Student: What surface of the target does this binder cover?

Tutor: A largely nonpolar patch of helices and loops, rich in alanine and leucine with a few charged residues, on a two-component system response regulator from Caulobacter vibrioides.

Student: Here is the target sequence: MPPAVIAVIDDDALVRAAIASLIRSYDYQTIVFASAAEFLATPPEAVSCIVSDLQMPELTGLDLARALHAADGPPLILMTAHSTPSARQDAADAGVRAVLEKPLDPEVLVAVIRDAITDRA

And the starting binder, a nanobody: EVQLVESGGGLVQAGGSLGLSCSASGLTFSKYFMGWYRQAPGKQREFVARIFTAGIAVYADTVKGRFTISRDNAKNTVYLQMNSLKPEDTAVYYCSSARFNGVEYWGQGTLVTVSS

The predicted pose of the binder on its target:
């Protein structure tokens, strides 16, 4: 059975690589993007879940959430160094499955990914 | 049953402007993200712009600031306004429509020629 593919979006190359490596250590496949615009320009087939930074140049993680929600896209998990109540509310309104604070707890990240994949059907 | 029909292509001088449109039928337009691609002779088809139902638009770096994509959901139509055209913009332009996890549909293309 092929592993689920998780998209990882972060404009910081080192953080992006670290998060992708962490997700792969739990037997997922990953595909990486440096920006929300890159992802939306060429949306990959068969992505089961998206893990994206919230604060990015040009298009934010909330912009991504709104595009995905309107188009019935894959479930989205946002990461942020600093969450605010307004950012959490905006994310909820845009259909975001979870907002996680950095530095990420690996077990929490994987649990949220697993829940997002199983609830998508 | 899904049909995408482009129009508005033609010959234009460098620095000029041209507007393309694409009419879609046979699909629930509000569920589809719409895009424009182009293919110059001897090159692979390349992404130009995409617009989502909520109005979020993304562009290739080569066209940012010069091209604007828009959509009219009531008319099932997507538009590409092309300004400050350059000879390297010469290509056949294709309309596309897709859903996440769905089949991508393509139009037949419209030729844009930018003369120097």
């Amino acid at each position: 059975m092929p592993p689920a593919v998780i998209a990882v979006i972060d404009d910081d190359a080192l953080v992006r690589a670290a998060i992708a490596s962490l997700i792969r250590s739990y037997d997922y496949q990953t595909i990486v993007f440096a920006s929300a615009a890159e992802f939306l320009a060429t949306p990959p087939e068969a992505v089961s879940c998206i893990v994206s930074d919230l604060q990015m140049p040009e298009l934010t993680g909330l912009d991504l959430a709104r595009a995905l929600h309107a188009a019935d896209g894959p479930p989205l998990i946002l990461m942020t160094a600093h969450s605010t109540p307004s950012a959490r509310q905006d994310a909820a309104d845009a259909g975001v499955r979870a907002v996680l604070e950095k530095p990420l707890d690996p077990e929490v990240l994987v649990a949220v990914i697993r829940d997002a994949i199983t609830d998508r059907a | 049953e899904v049909q995408l029909v482009e129009s508005g292509g033609g010959l234009v001088q460098a620095g000029g402007s041209l507007g393309l449109s694409c009419s879609a039928s046979g699909l629930t337009f509000s569920k589809y993200f719409m895009g424009w691609y182009r293919q110059a002779p001897g090159k692979q088809r390349e992404f130009v712009a995409r617009i989502f139902t909520a109005g979020i638009a993304v562009y290739a770096d080569t066209v940012k600031g010069r091209f604007t994509i828009s959509r009219d959901n009531a008319k099932n139509t997507v538009y590409l306004q092309m300004n400050s055209l350059k000879p390297e913009d010469t290509a056949v332009y294709y309309c596309s429509s897709a859903r996440f996890n769905g089949v991508e549909y393509w139009g037949q293309g419209t030729l844009v020629t930018v003369s120097s």

How should I read the results?

Tutor: Every structure and outcome is computed, and none is confirmed by experiment. Residues are numbered sequentially along each chain, without an antibody numbering scheme.

Student: In the first round, could swapping the binder's Phe100 to Asp, in CDR3, weaken the interaction?

Tutor: Yes, it likely weakens it greatly. The ring rests against the target's Pro43, Leu68, Ala71, Gly73 and Pro74, whereas the Asp variant has no reliable placement. A short, charged side chain probably cannot fill that nonpolar site or repay the cost of shedding water.

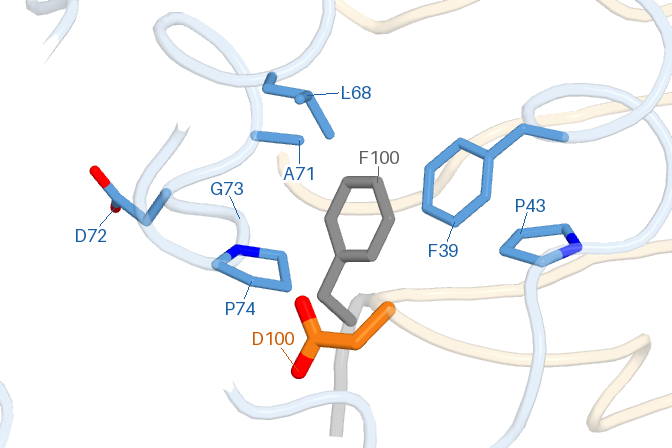
Phe100 to Asp, with the old side chain gray, the new one orange, and target residues including Pro43, Leu68 and Pro74 blue. Each close-up shows one of several predicted models, with close polar atoms joined by dashes; the discussion ignores those that don't recur across predictions.

Student: How would you classify Asn101 to Met, next door: affinity-enhancing, affinity-reducing or neutral?

Tutor: Strongly affinity-reducing, by prediction. Asn101 only grazes the target's Ala46 and Arg120, yet with Met no convincing complex emerges. Such light contacts don't explain the loss.

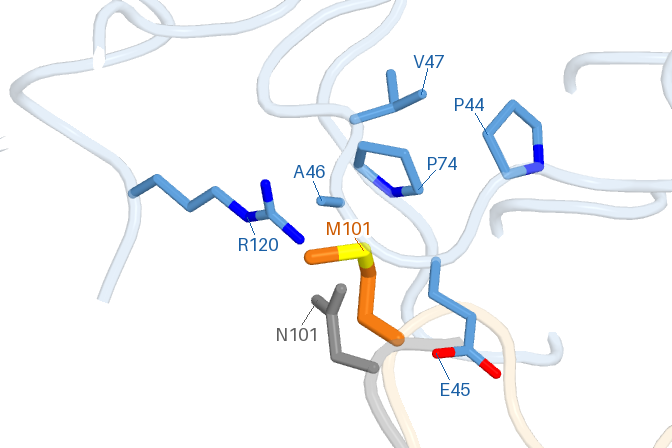
Asn101 to Met, with target residues including Ala46, Val47 and Arg120.

Student: Does Phe33 to Asn in CDR1, with Asn101 to Arg, give better affinity than the best design so far?

Tutor: No, much poorer predicted affinity. Phe33 lies against the target's Pro43, and the variant's placement becomes uncertain. Losing that ring may matter, but the two swaps cannot be separated here.

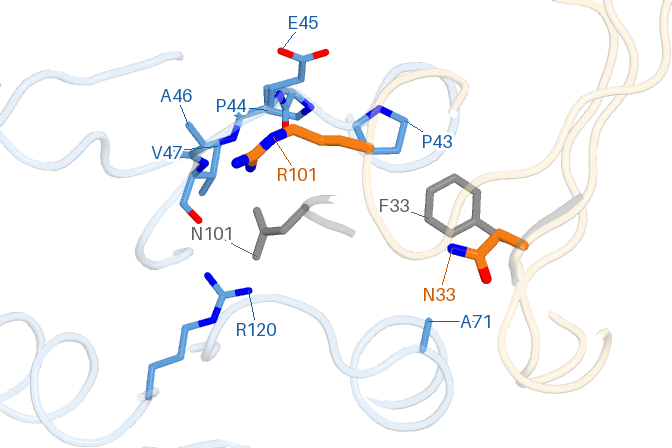
Phe33 to Asn and Asn101 to Arg, overlaid on the earlier design's pose, with target Pro43, Ala46 and Arg120.

Student: Is Asn101 to Trp something I'd regret ordering?

Tutor: Probably; modelled binding gets far worse. A large aromatic replaces a small amide at the fringe of the interface, and the binder no longer settles convincingly on the target.

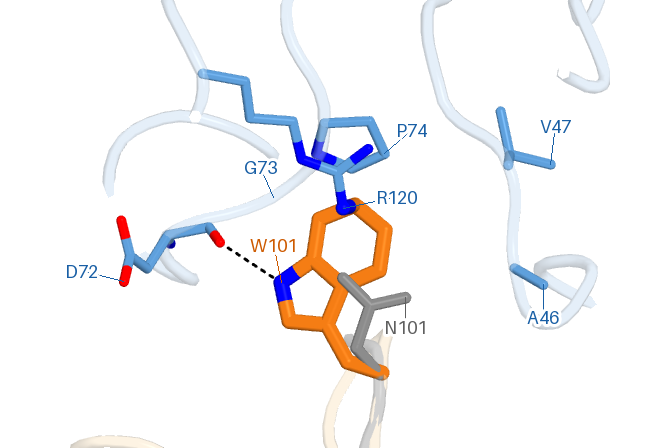
Asn101 to Trp, with target residues including Ala46, Pro74 and Arg120.

Student: Rate Phe52 to Leu, in CDR2: helps, hurts or neutral?

Tutor: It is predicted to hurt badly. Phe52 presses on the target's Leu40 and Ala67, and with Leu there is no dependable bound arrangement. Both are hydrophobic, so the ring's reach and flat shape seem to matter.

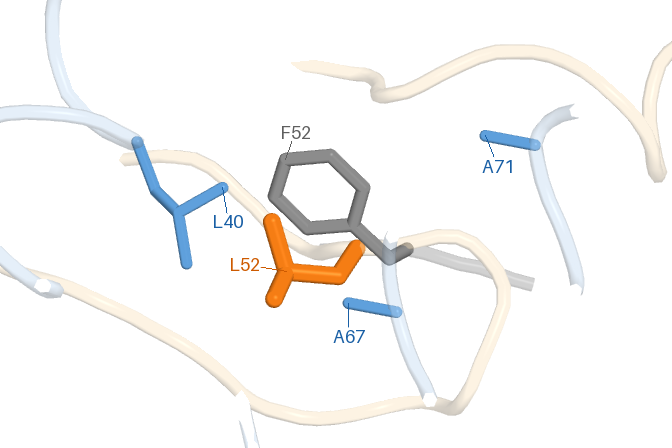
Phe52 to Leu, with target Leu40, Ala67 and Ala71.

Student: Could Asn101 to Phe weaken the interaction?

Tutor: Yes, it likely weakens it severely. Asn's light contacts again give way to an uncertain complex. Taken with Met and Trp, this suggests the position dislikes bulky hydrophobic side chains. The starting design remains the best so far.

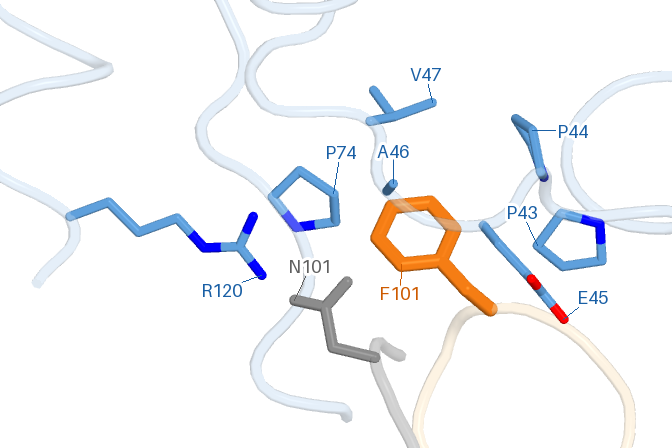
Asn101 to Phe, overlaid on the earlier design's pose, with target Ala46, Val47 and Arg120.

Student: How would you classify Ala98 to Gly, in CDR3?

Tutor: Affinity-enhancing in the prediction, so it is carried forward. Neither residue steadily touches the target, but the binder's Asn101 now rests on target Ala46 and hydrogen-bonds to the backbone of target Val47. Glycine's flexibility may let the loop settle differently.

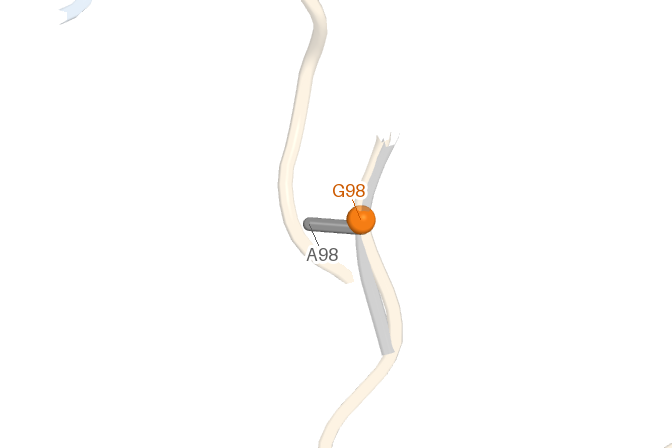
Ala98 to Gly, with no target residue close enough to draw.

Student: Do Lys31 to Ser in CDR1 and Arg99 to Lys in CDR3 give better affinity than that design?

Tutor: Yes, better predicted affinity, and both are kept. The salt bridge to the target's Asp72 changes hands: Lys31 gives it up and Lys99 takes it, where Arg99 only brushed that residue. Ser31 skims target Ala70 and Ala71, and the binder's Asn101 loses its new contacts. CDR3 may be the better place for the bridge, though neither swap is tested alone.

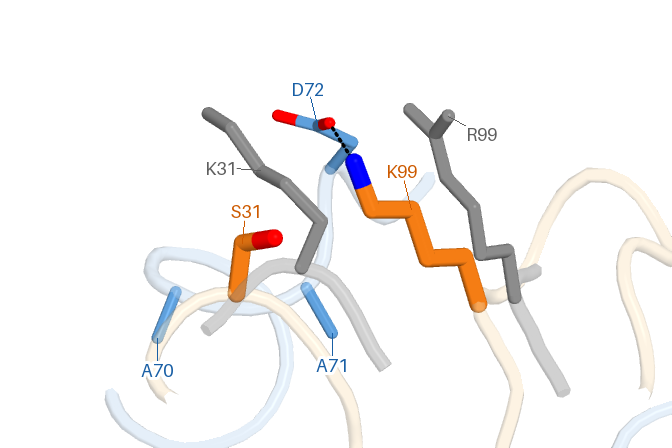
Lys31 to Ser and Arg99 to Lys, with target Ala70, Ala71 and Asp72.

Student: Would I regret ordering Ala54 to Asp and Gly55 to Ser in CDR2, together with Asn101 to Arg?

Tutor: No, binding is expected to improve, and this becomes the best design so far. Position 54 loses a faint contact with target Arg66, and 55 stays clear of the target. Arg101 grazes target Asp72, Gly73 and Pro74, where Asn had no steady contact; its charge may suit the nearby acid.

Elsewhere, the binder's Ile56 shifts from target Leu59 to Arg66, its Phe100 gains target Asp72, and its Thr53 eases off target Ala70. No single swap can take the credit.

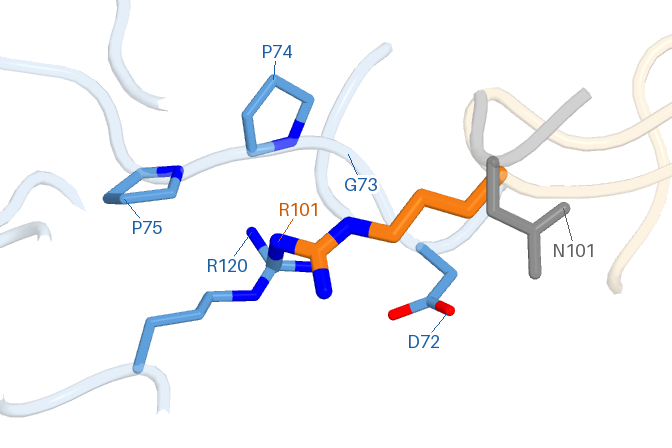
Asn101 to Arg, with target residues including Asp72, Gly73 and Pro74.

Student: Rate Thr28 to Ile in CDR1 with Val103 to Pro in CDR3: helps, hurts or neutral?

Tutor: About neutral, as computed. Neither position holds a steady contact with the target before or after, and the pair is not kept.

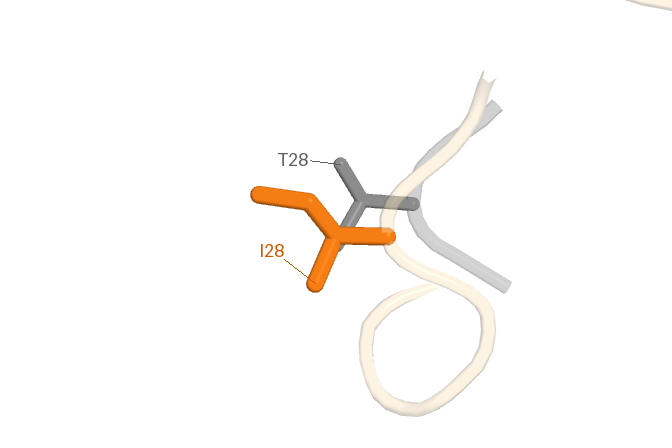
Thr28 to Ile, with no target residue near enough to show.

Student: Could Thr53 to Ile, in CDR2, weaken the interaction?

Tutor: Yes, it likely weakens it a great deal. Thr53 skims the target's Arg66 and Ala70, while Ile sits firmly on Ala70. However, the binder's Lys64 loses its salt bridge to target Glu58, its Ile56 slips from target Arg66 back to Leu59, and its Phe100 loses target Asp72. The added bulk may nudge the whole binder out of position.

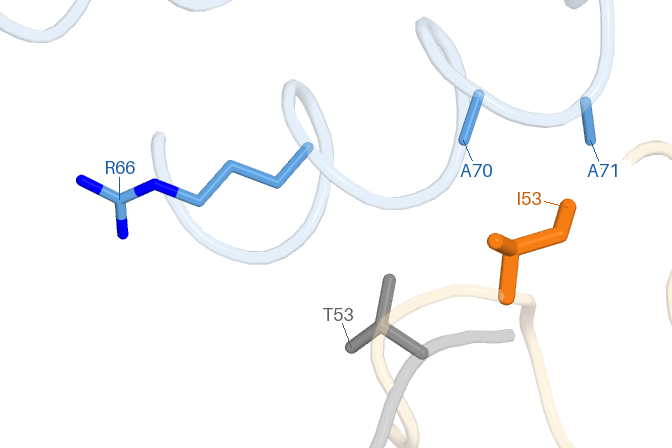
Thr53 to Ile, with target Arg66, Ala70 and Ala71.

Student: How would you classify Ala57 to Thr in CDR2 with Arg101 to Gly?

Tutor: Sharply affinity-reducing, by prediction. Position 57 grazes the target's Leu59 either way, while Gly101 brushes target Glu45 instead of Asp72 through Pro74. The binder's Phe100 loses its backbone hydrogen bond to target Ala71 and its contact with Asp72, and binder Ile56 leaves target Arg66. Glycine may loosen CDR3 here, although Thr57 could contribute.

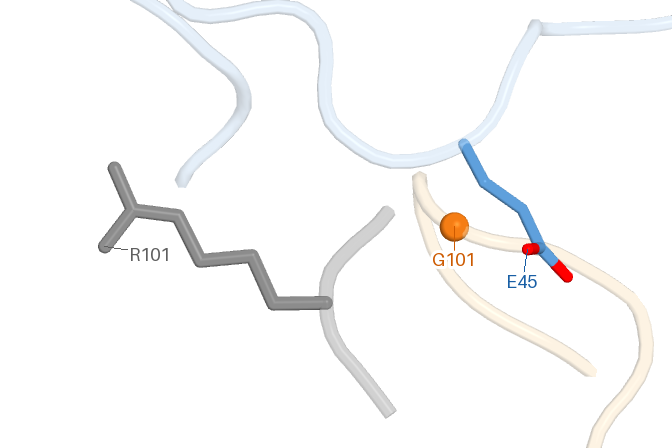
Arg101 to Gly, with the old binder overlaid on the new pose, beside target Glu45.

Student: Do Arg50 to Phe and Phe52 to Val, both in CDR2, give better affinity than the best design so far?

Tutor: No, far poorer expected affinity. Arg50 hydrogen-bonds to the backbone of the target's Leu40 and Ala41, which a Phe side chain cannot do, and Val offers target Leu40 and Ala67 less surface than a ring. Either loss could explain why this variant has no trustworthy placement.

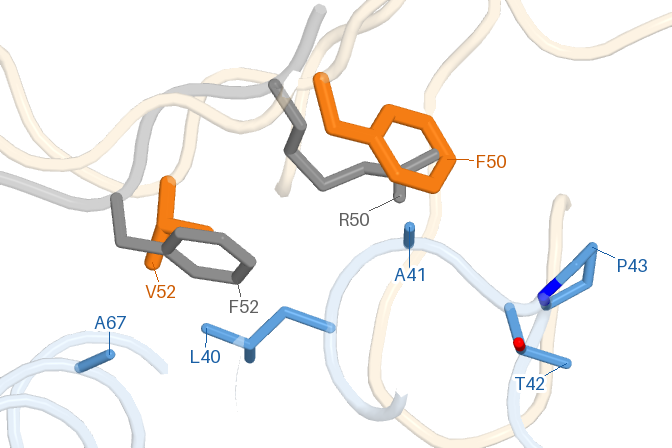
Arg50 to Phe and Phe52 to Val, with target residues including Leu40, Ala41 and Ala67.

Student: Would I regret ordering Tyr32 to Trp in CDR1 with Val58 to Met in CDR2?

Tutor: Probably; predicted binding gets much worse. Tyr32 just reaches the target's Ala70, and Val58 fits against its Ala37, Leu40 and Ala41. With both enlarged, no clear binding mode appears. Crowding is plausible at either position.

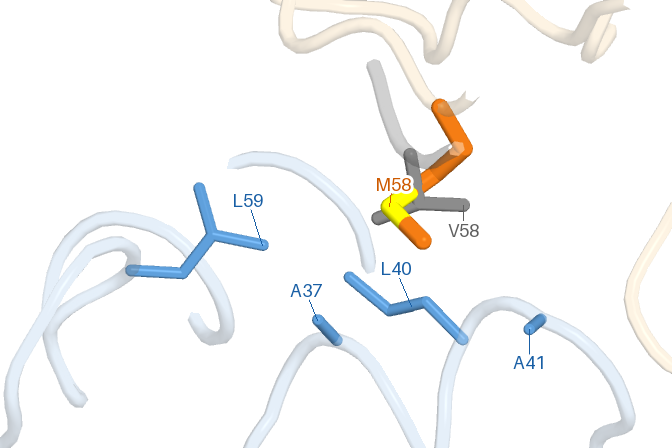
Val58 to Met, with target Ala37, Leu40, Ala41 and Leu59.

Student: How do you rate a round of Ser31 to Asp, Tyr32 to Phe and Phe52 to Tyr?

Tutor: It hurts modelled binding. Tyr52 keeps the target's Leu40 and Ala67, adds Ala71, and hydrogen-bonds to Leu40's backbone. Meanwhile Asp31 loses a faint contact with target Ala71, and Phe32 one with target Ala70. Asp31 might be repelled by target Asp72, but the contacts don't settle the cause.

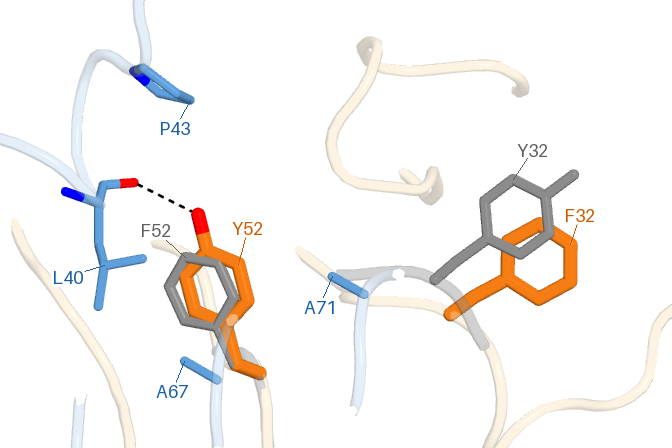
Phe52 to Tyr and Tyr32 to Phe, with target Leu40, Pro43, Ala67 and Ala71.

Student: Could Ser31 to Lys, Phe52 to Val and Phe100 to Tyr weaken the interaction?

Tutor: Yes, they likely weaken it greatly. Lys31 finds no steady partner, and Val52 still meets the target's Leu40 and Ala67. Of Phe100's broad footprint, Tyr keeps only target Gly73 and Pro74, without the backbone hydrogen bond. The binder's Lys64 also loses its salt bridge, and its Ile56 moves from target Arg66 to Leu59. The new hydroxyl may fit the nonpolar site poorly, but its effect isn't isolated.

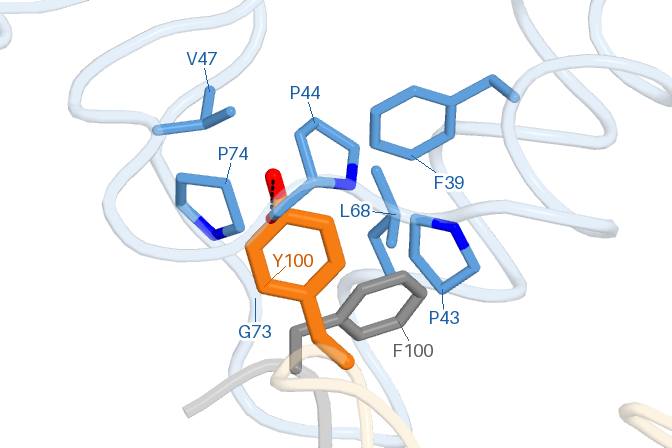
Phe100 to Tyr, with target residues including Pro43, Leu68, Gly73 and Pro74.

Student: How would you classify Tyr32 to Asn, Phe100 to Tyr and Arg101 to Trp together?

Tutor: Strongly affinity-reducing, as computed. Asn32 still skims target Ala70, and Trp101 only brushes target Glu45. Tyr100 gains target Phe39 but loses Leu40, Ala71, Asp72 and the backbone hydrogen bond, while the binder's Phe52 picks up Ala71. This fits the earlier doubts about Tyr100 and Trp101 without singling out either.

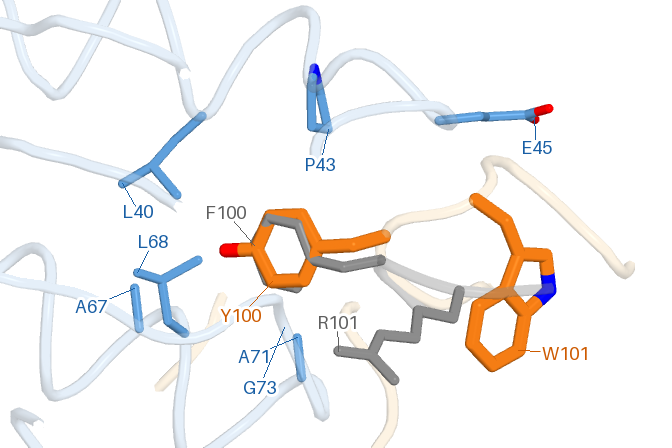
Phe100 to Tyr and Arg101 to Trp, with target residues including Pro43, Glu45 and Leu68.

Student: Does Phe33 to Gly give better affinity than the best design so far?

Tutor: No, much poorer predicted affinity. In this design either residue only grazes the target's Ala71, but with Gly the binder's Phe100 loses its hydrogen bond to that alanine and its contact with target Asp72. The Phe33 ring may brace CDR3.

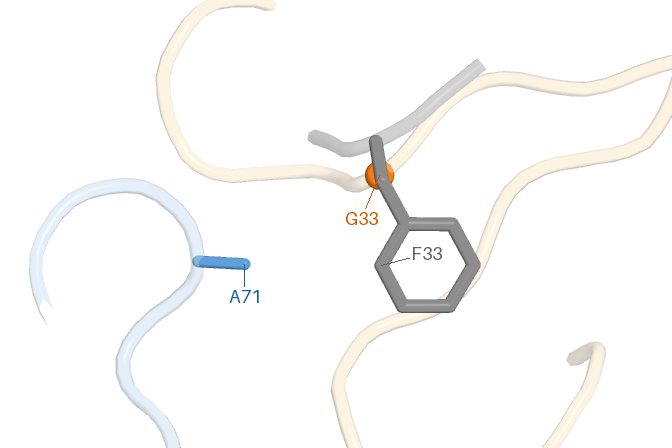
Phe33 to Gly, with target Ala71.

Student: Which design is best overall?

Tutor: The one from round nine, predicted to bind far better than the start. It carries Lys31 to Ser, Ala54 to Asp, Gly55 to Ser, Ala98 to Gly, Arg99 to Lys and Asn101 to Arg, and its interface is modelled with confidence.

Its sequence is: EVQLVESGGGLVQAGGSLGLSCSASGLTFSSYFMGWYRQAPGKQREFVARIFTDSIAVYADTVKGRFTISRDNAKNTVYLQMNSLKPEDTAVYYCSSGKFRGVEYWGQGTLVTVSS

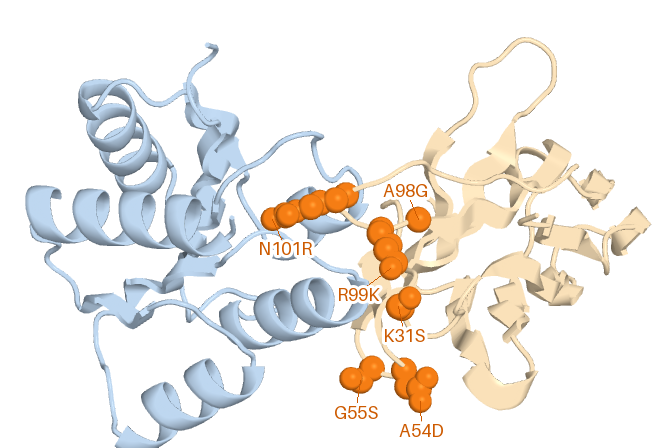
The final complex, with the target pale blue, the binder pale orange, and side chains that differ from the start as orange spheres.

Student: So what does this target want from a binder?

Tutor: The predictions favor a closely fitted hydrophobic core. The binder's Phe100 lies among target Leu40, Pro43, Leu68 and Ala71 through Pro74, with a backbone hydrogen bond to Ala71. Its Phe52 covers target Leu40 and Ala67, while its Phe47, Ile56 and Val58 extend the packing along the helices.

They also favor basic side chains around that core: Arg50 for the target backbone at Leu40 and Ala41, Lys64 for target Glu58, and possibly Lys99 and Arg101 near target Asp72. The binder's Gly98 and Phe33 seem to help indirectly, by shaping CDR3.

They disfavor replacing the binder's phenylalanines at 33, 52 or 100, putting Ile at 53, or placing a bulky hydrophobic residue at 101. A new local contact appears to be worth little if it disturbs the rest of the interface.